How does an antibody grip a surface where aromatic rings and a proline sit among charged and hydrogen-bonding groups? It has to cover the rings while compensating the polar groups for the water they lose. That was the problem posed to an antibody Fv by this site on a eukaryotic glutaredoxin domain-containing protein.

The target was: MEAAQKKAQALIDENAVMIFSKSYCPYCRDAKSVFSTRDVKYKAVELNQMDDGDDIQDALQKMTGQRTVPNIFIGGTHIGGSSDLNNVVSSGKDGKSIDVLLKEAGAL

The starting Fv was: VH: EVQLVQSGAEVKKPGSSVKVSCKASGYTYKYSVSHWVRQAPGQGLEWIGEIYLNDGDTNYNQKFKDRATLTVDKSTSTAYMELSSLRSEDTAVYYCARGDWEEDKDPFMGIWGQGTLVTVSS VL: DIQMTQSPSSVSASVGDRVTITCKASQGVNRDYAWYQQKPGKSPKLLIYATNNLQSGVPSRFSDSGSGTDFTLTISSLQPEDFATYFCQQHYNGIWTFGGGTKVEIK

Predicted structure:
């Protein structure tokens, strides 16, 4: 748990856009496409292909309340899953558009 | 409730092809996956591949990659499995099975068709 | 491909017995596995997925447990309708594989 939480936090901190993913998940593919169609670099890790993937998911649940994938962070801010990201695209988050969030994170 | 209805039994000669259909009735999620699994007489289950009903995207068991073709007709909610260059060892019951993606749930094979017996004999 | 080795191949048991079926994956599969039941002449039926998530309509006498590569299906008190063949399955790398099956027979 502690090692997985440190690993998850490091990934979140090191990347302007961080996506915790499963390789065969089409909702994870949808989330990735939001960023790729904007020419935004993102980091994704495929939890189903990692020996500690379940531990990382448990850690993410403890850290954020969300165990599901995709689990998305922009600039260290927890965005949520695919539906949450779509809401941010359409309606923003905390009064900021997705473009503003990405710019503040250094991804634009 | 979703039901899967498969086409009827087939008798085929070695070297020919067979195409099995699987029609889904009922509501579908955005990402519905049709799996294909076969079972030779007295044997276990063998996954052939999967296809997404929404866009026709496919993944195959490497064993079948060169002979199996999965397709979908979205207008009729029907998935198809075609197996070419048939051999006697392809004699089996062929099942379609459906899994629906949810953000927290993988598309496990929760609903199965009735099976289609394909007999390959000279 | 990740291989699933299932044991035993068959078990003879009486109604009321506790039955344990094991499955070993050739590598860790996290929670990307499931158990299926198949009665003679019928299609397979999903029982349990991703550790103790019972499919709708599956009795609570069915449970599973597992760590790393080793997974166990348990029927706590065998009933007449439980005489069937059981399969484990994994999809960790996006390729679905089944164990060889365990036939549970009346003793």
């Amino acid at each position: 748990m502690e090692a997985a939480q440190k690993k998850a936090q490091a990934l979140i901190d090191e990347n302007a856009v961080m996506i915790f993913s499963k390789s065969y998940c089409p909702y994870c593919r949808d989330a990735k496409s939001v960023f790729s169609t904007r020419d935004v670099k993102y980091k994704a890790v495929e939890l189903n292909q990692m020996d500690d993937g379940d531990d990382i998911q448990d850690a993410l649940q403890k850290m954020t309340g969300q165990r599901t994938v995709p689990n998305i962070f922009i600039g260290g801010t927890h965005i949520g899953g695919s539906s949450d990201l779509n809401n941010v695209v359409s309606s923003g988050k905390d009064g900021k558009s997705i473009d503003v969030l990405l710019k503040e994170a250094g991804a634009l | 409730e979703v039901q899967l209805v498969q086409s009827g039994a087939e008798v085929k000669k070695p070297g020919s092809s067979v195409k099995v259909s699987c029609k889904a009735s009922g509501y579908t999620y955005k990402y519905s996956v049709s799996h294909w699994v076969r079972q030779a007489p007295g044997q276990g289950l063998e996954w052939i591949g999967e296809i997404y009903l929404n866009d026709g995207d496919t993944n195959y068991n490497q064993k079948f990659k060169d002979r199996a073709t999965l397709t979908v007709d979205k207008s009729t909610s029907t998935a198809y499995m075609e197996l070419s260059s048939l051999r006697s060892e392809d004699t089996a019951v062929y099942y379609c099975a459906r899994g629906d993606w949810e953000e927290d749930k993988d598309p496990f094979m929760g609903i199965w068709g009735q099976g289609t017996l394909v007999t390959v004999s000279s | 491909d990740i291989q699933m080795t299932q044991s035993p191949s068959s078990v003879s048991a009486s109604v009321g017995d506790r039955v344990t079926i094991t499955c070993k994956a050739s590598q860790g599969v996290n929670r990307d596995y499931a158990w299926y039941q198949q009665k003679p002449g019928k299609s397979p039926k999903l029982l349990i997925y991703a550790t103790n998530n019972l499919q709708s309509g599956v009795p609570s006498r069915f449970s599973d447990s597992g760590s790393g590569t080793d997974f166990t299906l348990t029927i706590s008190s065998l009933q007449p309708e439980d005489f069937a063949t059981y399969f484990c399955q994994q999809h960790y790398n996006g390729i679905w594989t089944f164990g060889g099956g365990t036939k549970v027979e009346i003793k």

Every structure and outcome here was computed, and none was measured at the bench. Numbering runs sequentially along each chain. I'll mark antibody residues heavy or light, and unmarked residues belong to the target.

The first mutant was heavy Trp101Ala + heavy Glu103Tyr + light Gly94Phe. The tryptophan had covered Tyr24 through Tyr27, the glutamate had met Tyr27 and Ser83, and the glycine had grazed Tyr24. The predicted effect was weaker binding. No reliable pose emerged. Removing the central aromatic ring may have hurt, but the mutations weren't separated.

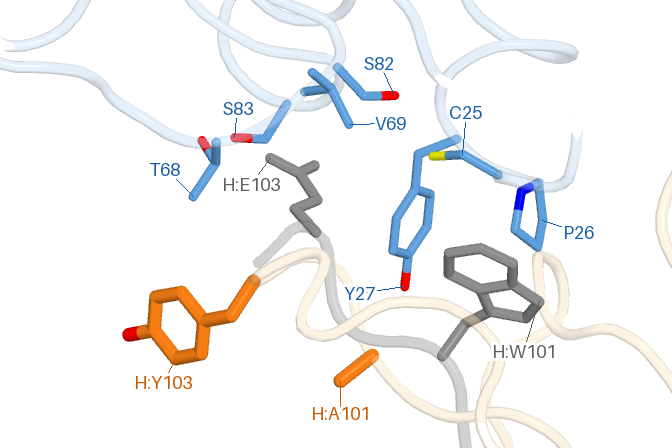
Heavy Glu103Tyr + heavy Trp101Ala appear near Pro26, Tyr27 and Ser83, with old side chains gray, new ones orange and target residues blue. In every panel, a dashed line is a polar contact in that particular model; only those that persist from model to model count as bonds in the text.

Heavy Gly99Arg changed a CDR-H3 residue with no steady target contact. Its computed effect was favorable, and this became the parent sequence, the design carried forward. The arginine lay against Tyr24, and heavy Glu103 gained hydrogen bonds to Ser82 and Asn86. These gains probably outweighed the loss of a hydrogen bond to Tyr24 and a salt bridge to Lys22 elsewhere.

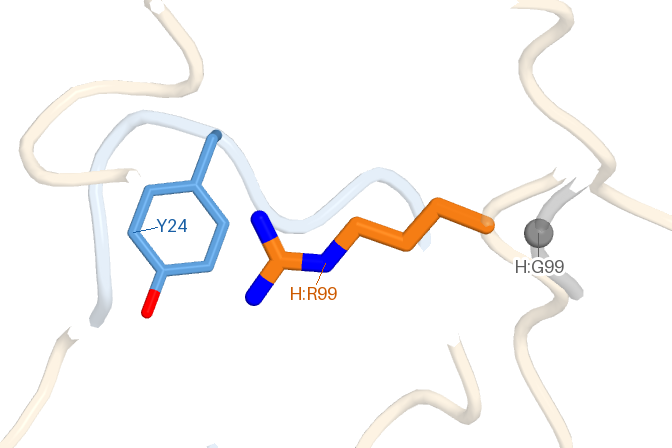
Heavy Gly99Arg is shown with Tyr24.

Heavy Asp104Gly removed a side chain that now touched Gly81 and hydrogen-bonded to Ser82 and Ser83. It left the modelled hold looser than the parent sequence's. Glycine only brushed Thr68. The carboxylate's bonds to backbone and hydroxyl were apparently worth any repulsion from nearby Asp84.

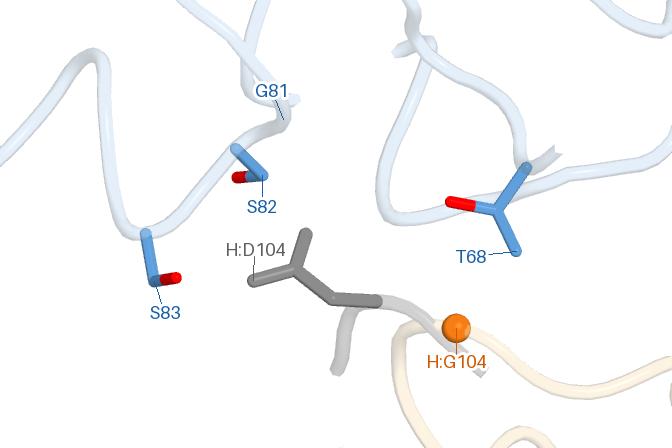
Heavy Asp104Gly is shown with Thr68, Gly81, Ser82 and Ser83.

Light Asn30Tyr replaced an amide that touched Asp54 and bonded to the backbone of Leu47 and Met50. Its predicted effect was neutral, so the parent sequence stayed. Tyrosine rested on Asp51, perhaps trading hydrogen bonds for comparable packing.

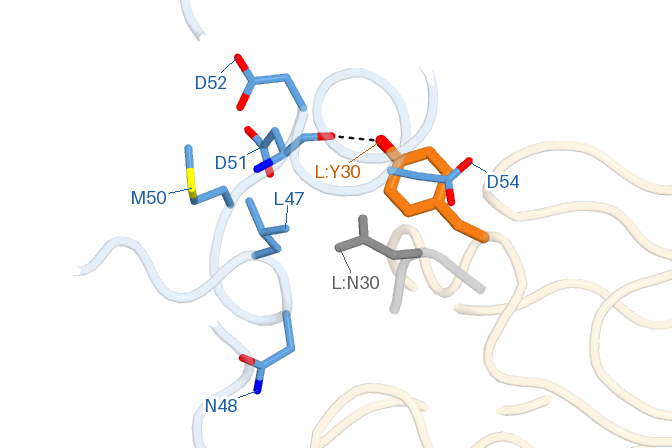
Light Asn30Tyr appears with Leu47, Met50, Asp51 and Asp54.

Light Gly94Tyr put a ring where glycine had skimmed Tyr24. The modelled complex appeared about as stable as before. Tyrosine also just skimmed Tyr24, so its bulk seemingly found little to hold.

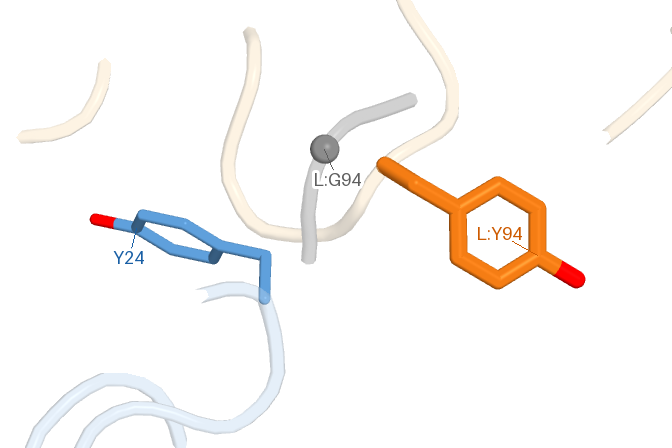
Light Gly94Tyr appears beside Tyr24.

Next came heavy Tyr31Phe + heavy Arg99Lys + light Tyr92Phe. The heavy tyrosine had hydrogen-bonded to Asp30, the arginine had touched Tyr24, and the light tyrosine had bonded to the backbone of Asn48 and Gln49. The prediction was a setback. Both phenylalanines kept some packing but lost those bonds, and lysine scarcely reached Tyr24. Any of these losses could have contributed.

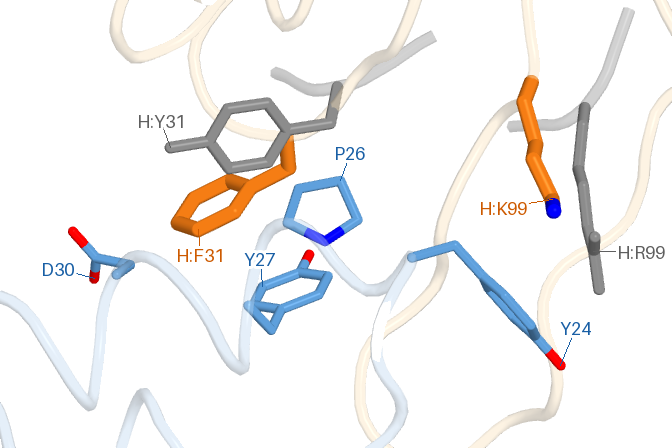
Heavy Tyr31Phe + heavy Arg99Lys appear with Tyr24, Pro26, Tyr27 and Asp30.

Heavy Trp101Val + light Asn30Arg + light Tyr92Gln altered the cover over Tyr24 through Tyr27 and the backbone bonds along Leu47 through Met50. Binding was expected to get far weaker. The antibody couldn't be placed with confidence, possibly because both chains gave up aromatic contacts together.

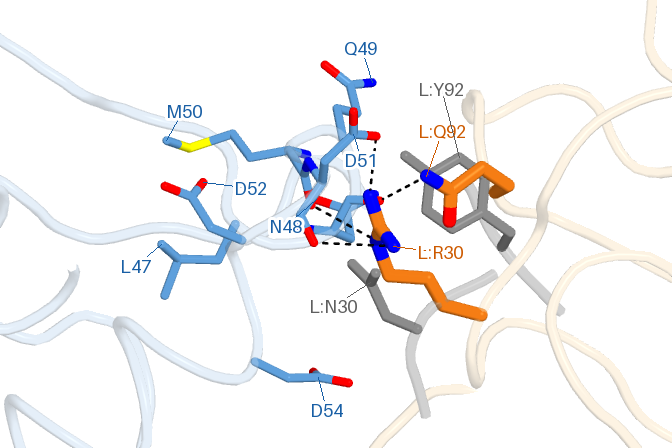
Light Asn30Arg + light Tyr92Gln appear with Leu47, Asn48, Gln49 and Asp54.

Heavy Tyr31Leu + heavy Asp104Glu + light Asn93Gln changed the respective hydrogen-bond partners of Asp30, of Ser82 and Ser83, and of Asn48 and Gln49. The computed effect was strongly unfavorable. There was no trustworthy structure to explain it, though lengthening a side chain by one carbon can spoil hydrogen-bond geometry.

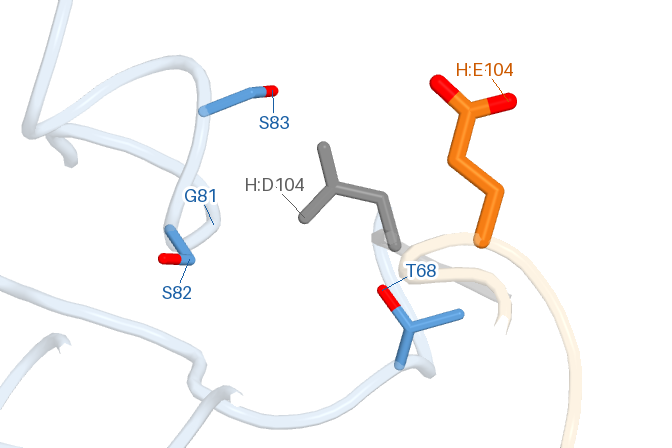
Heavy Asp104Glu is shown with Thr68, Gly81, Ser82 and Ser83.

Heavy Arg99Tyr + heavy Glu102Asp + heavy Asp104Gly replaced residues that had, in turn, touched Tyr24, grazed Tyr27 and bonded to Ser82 and Ser83. The predicted grip was looser. Tyrosine found no steady partner, aspartate still grazed Tyr27, and glycine lost the serine bonds. Since that glycine had hurt alone, it likely contributed here.

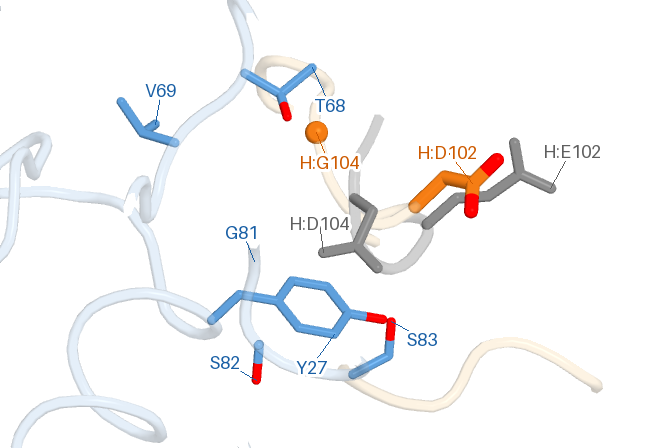
Heavy Asp104Gly + heavy Glu102Asp appear with Tyr27, Thr68, Ser82 and Ser83.

Light Ile95Val trimmed a residue without lasting target contact. The effect on modelled binding was neutral. Valine made no lasting contact either, suggesting that the target had little use for the missing carbon.

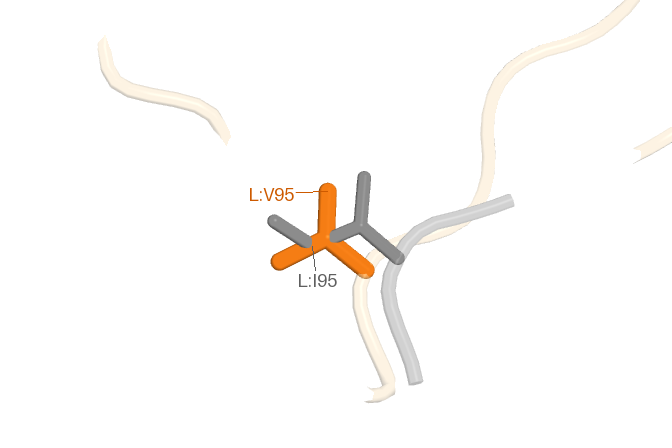
Light Ile95Val is shown with no target residue close enough to draw.

Heavy Tyr31Ala + heavy Asp104Tyr + light Tyr92Phe changed residues bonded to Asp30, the Ser82–Ser83 pair and the Asn48–Gln49 backbone. The computed complex appeared less stable. Those residues' original bonds vanished, as did heavy Lys30's salt bridge to Asp30. The new tyrosine's hydrogen bond to Asp84 was presumably too little compensation.

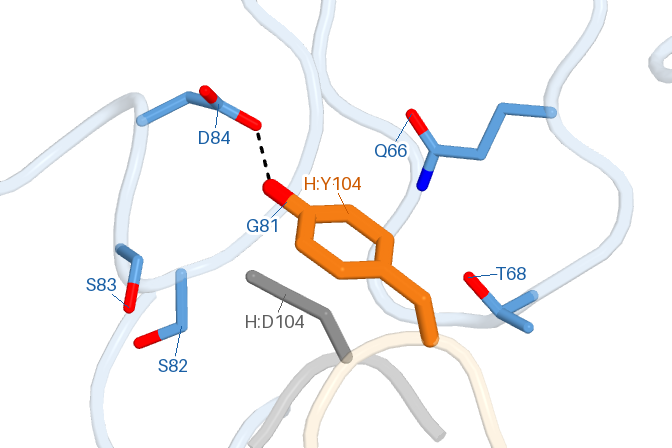
Heavy Asp104Tyr appears with Gly81, Ser82, Ser83 and Asp84.

In heavy Glu102Asp + light Asn30Thr + light Asn93Leu, the glutamate had brushed Tyr27, while the asparagines had hydrogen-bonded along Leu47 through Met50. This was a large predicted setback. No dependable arrangement was found, so blaming the lost amides remains a guess.

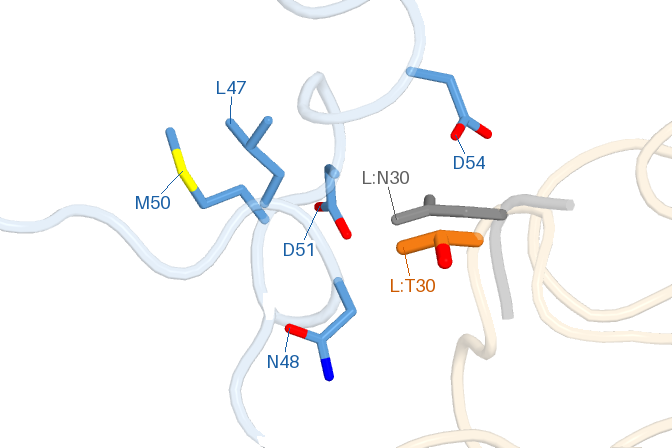
Light Asn30Thr is shown with Leu47, Asn48, Met50 and Asp54.

Heavy Glu102Met removed the charge from that glancing contact with Tyr27. Predicted binding became neither stronger nor weaker. Methionine remained just as peripheral, which may explain the tolerance despite some contacts lost elsewhere.

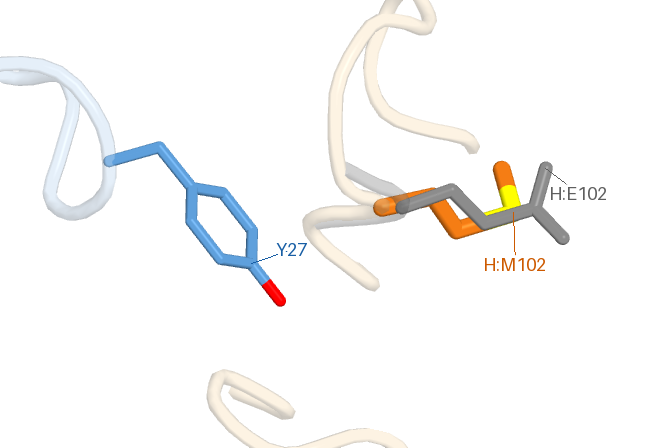
Heavy Glu102Met appears beside Tyr27.

Then came heavy Tyr52Ile + heavy Arg99Phe + light Tyr92Phe. The heavy tyrosine had met Pro26, Arg29 and Tyr24's backbone, the arginine Tyr24, and the light tyrosine Asn48 and Gln49. The modelled effect was unfavorable. Isoleucine hardly reached Arg29, heavy Phe99 had no steady partner, and light Phe92 kept only Asn48. A new salt bridge from heavy Asp55 to Arg29 apparently couldn't make up the difference.

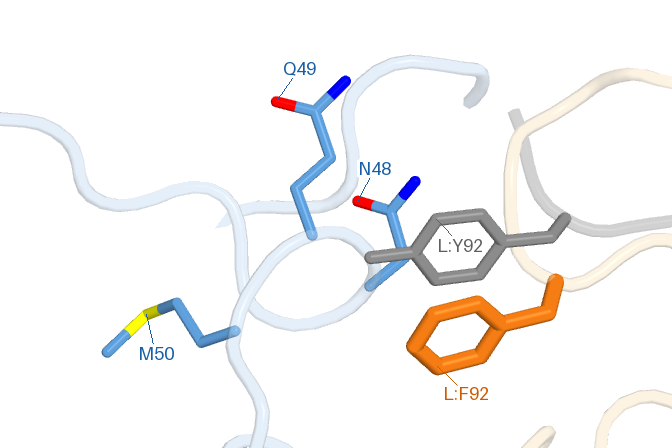
Light Tyr92Phe is shown with Asn48, Gln49 and Met50.

Light His91Leu replaced a residue at the fringe of Tyr24. It left the predicted hold about as it was. Leucine stayed at that fringe, suggesting that little depended on the imidazole.

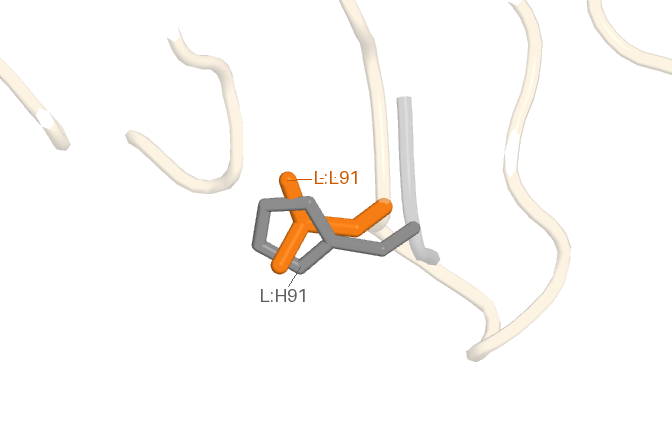
Light His91Leu is shown with no target residue within drawing range.

In heavy Trp101Phe + heavy Asp106Glu + light Gly94Asp, the tryptophan had covered Tyr24 through Tyr27, while the aspartate had grazed Thr68 and the glycine Tyr24. The computed effect was an improvement, and this became the parent sequence. The pose shifted. Phenylalanine covered the same stretch, glutamate brushed Tyr24, light Asp94 hydrogen-bonded to Ser23 and Gln49, and heavy Arg99 bonded to Tyr24's backbone. Keeping a ring while adding polar bonds may have helped, though no single mutation can take the credit.

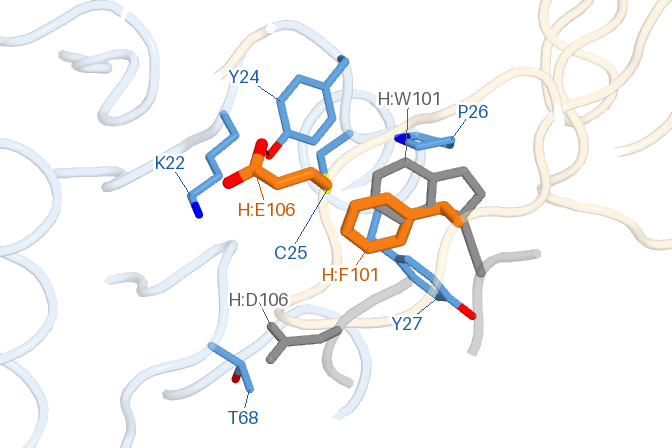
Heavy Trp101Phe + heavy Asp106Glu appear with Tyr24, Pro26, Tyr27 and Thr68.

In heavy Val33Ser + heavy Pro107Thr + heavy Gly110Ala, the valine had skimmed Pro26, the proline had rested on Tyr24, and the glycine had lacked a steady partner. The modelled complex appeared more stable, and these mutations were kept. None of the new residues held the target, but the pose shifted again. Heavy Lys30 regained a salt bridge to Asp30 lost in the previous step, heavy Asp55 no longer sat near that like charge, and heavy Glu103 engaged Tyr27 and Ser82. The benefit was probably indirect, perhaps through loop shape.

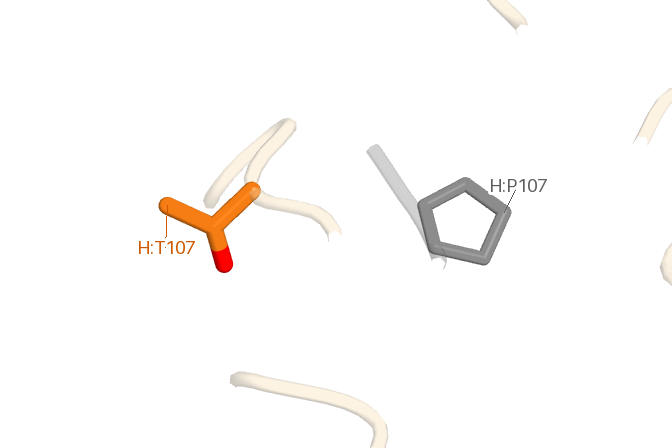
Heavy Pro107Thr is shown with the old binder laid onto the new pose and no target residue near enough to draw.

That mutant was the best overall, predicted to bind far better than the start. It carried heavy Val33Ser + Gly99Arg + Trp101Phe + Asp106Glu + Pro107Thr + Gly110Ala, together with light Gly94Asp.

Its sequence was: VH: EVQLVQSGAEVKKPGSSVKVSCKASGYTYKYSSSHWVRQAPGQGLEWIGEIYLNDGDTNYNQKFKDRATLTVDKSTSTAYMELSSLRSEDTAVYYCARRDFEEDKETFMAIWGQGTLVTVSS VL: DIQMTQSPSSVSASVGDRVTITCKASQGVNRDYAWYQQKPGKSPKLLIYATNNLQSGVPSRFSDSGSGTDFTLTISSLQPEDFATYFCQQHYNDIWTFGGGTKVEIK

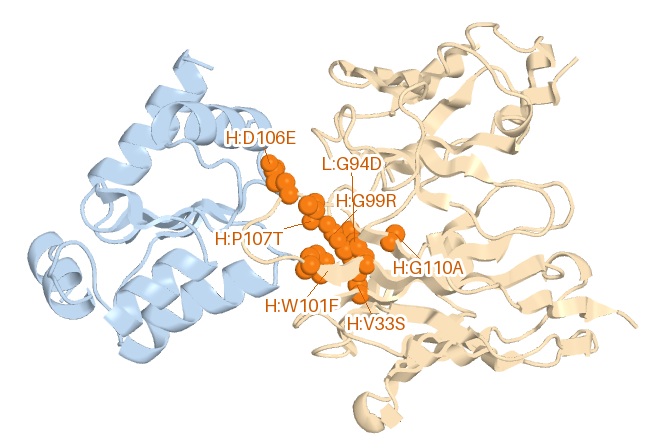
The final complex shows the target in pale blue, the binder in pale orange and side chains changed from the start as orange spheres.

So what did this target want? The predictions favored aromatic cover at the center, with phenylalanine at heavy 101 over Tyr24 and Pro26, and tyrosine at heavy 31 against Pro26 and Tyr27, hydrogen-bonded to Asp30. Beside that, they favored heavy Glu103 and heavy Asp104 bonding to Ser82 and Ser83. Complementary charges completed the rim: heavy Lys30 with Asp30, heavy Asp55 with Arg29, heavy Glu106 with Arg67, and light Arg31 with Asp58. Light Asn30 lay against Asp54, and light Asn93 against Tyr24 and Asn48. Arginine at heavy 99 helped on its own, although it wasn't among the final contacts.

The predictions argued most directly against removing heavy Asp104's side chain. Less certainly, because these mutations came in groups, they disfavored small aliphatic residues at heavy 101 and replacing heavy Tyr31, heavy Arg99, light Tyr92 or light Asn93. Simply putting a more hydrophobic residue at a glancing contact brought no predicted gain.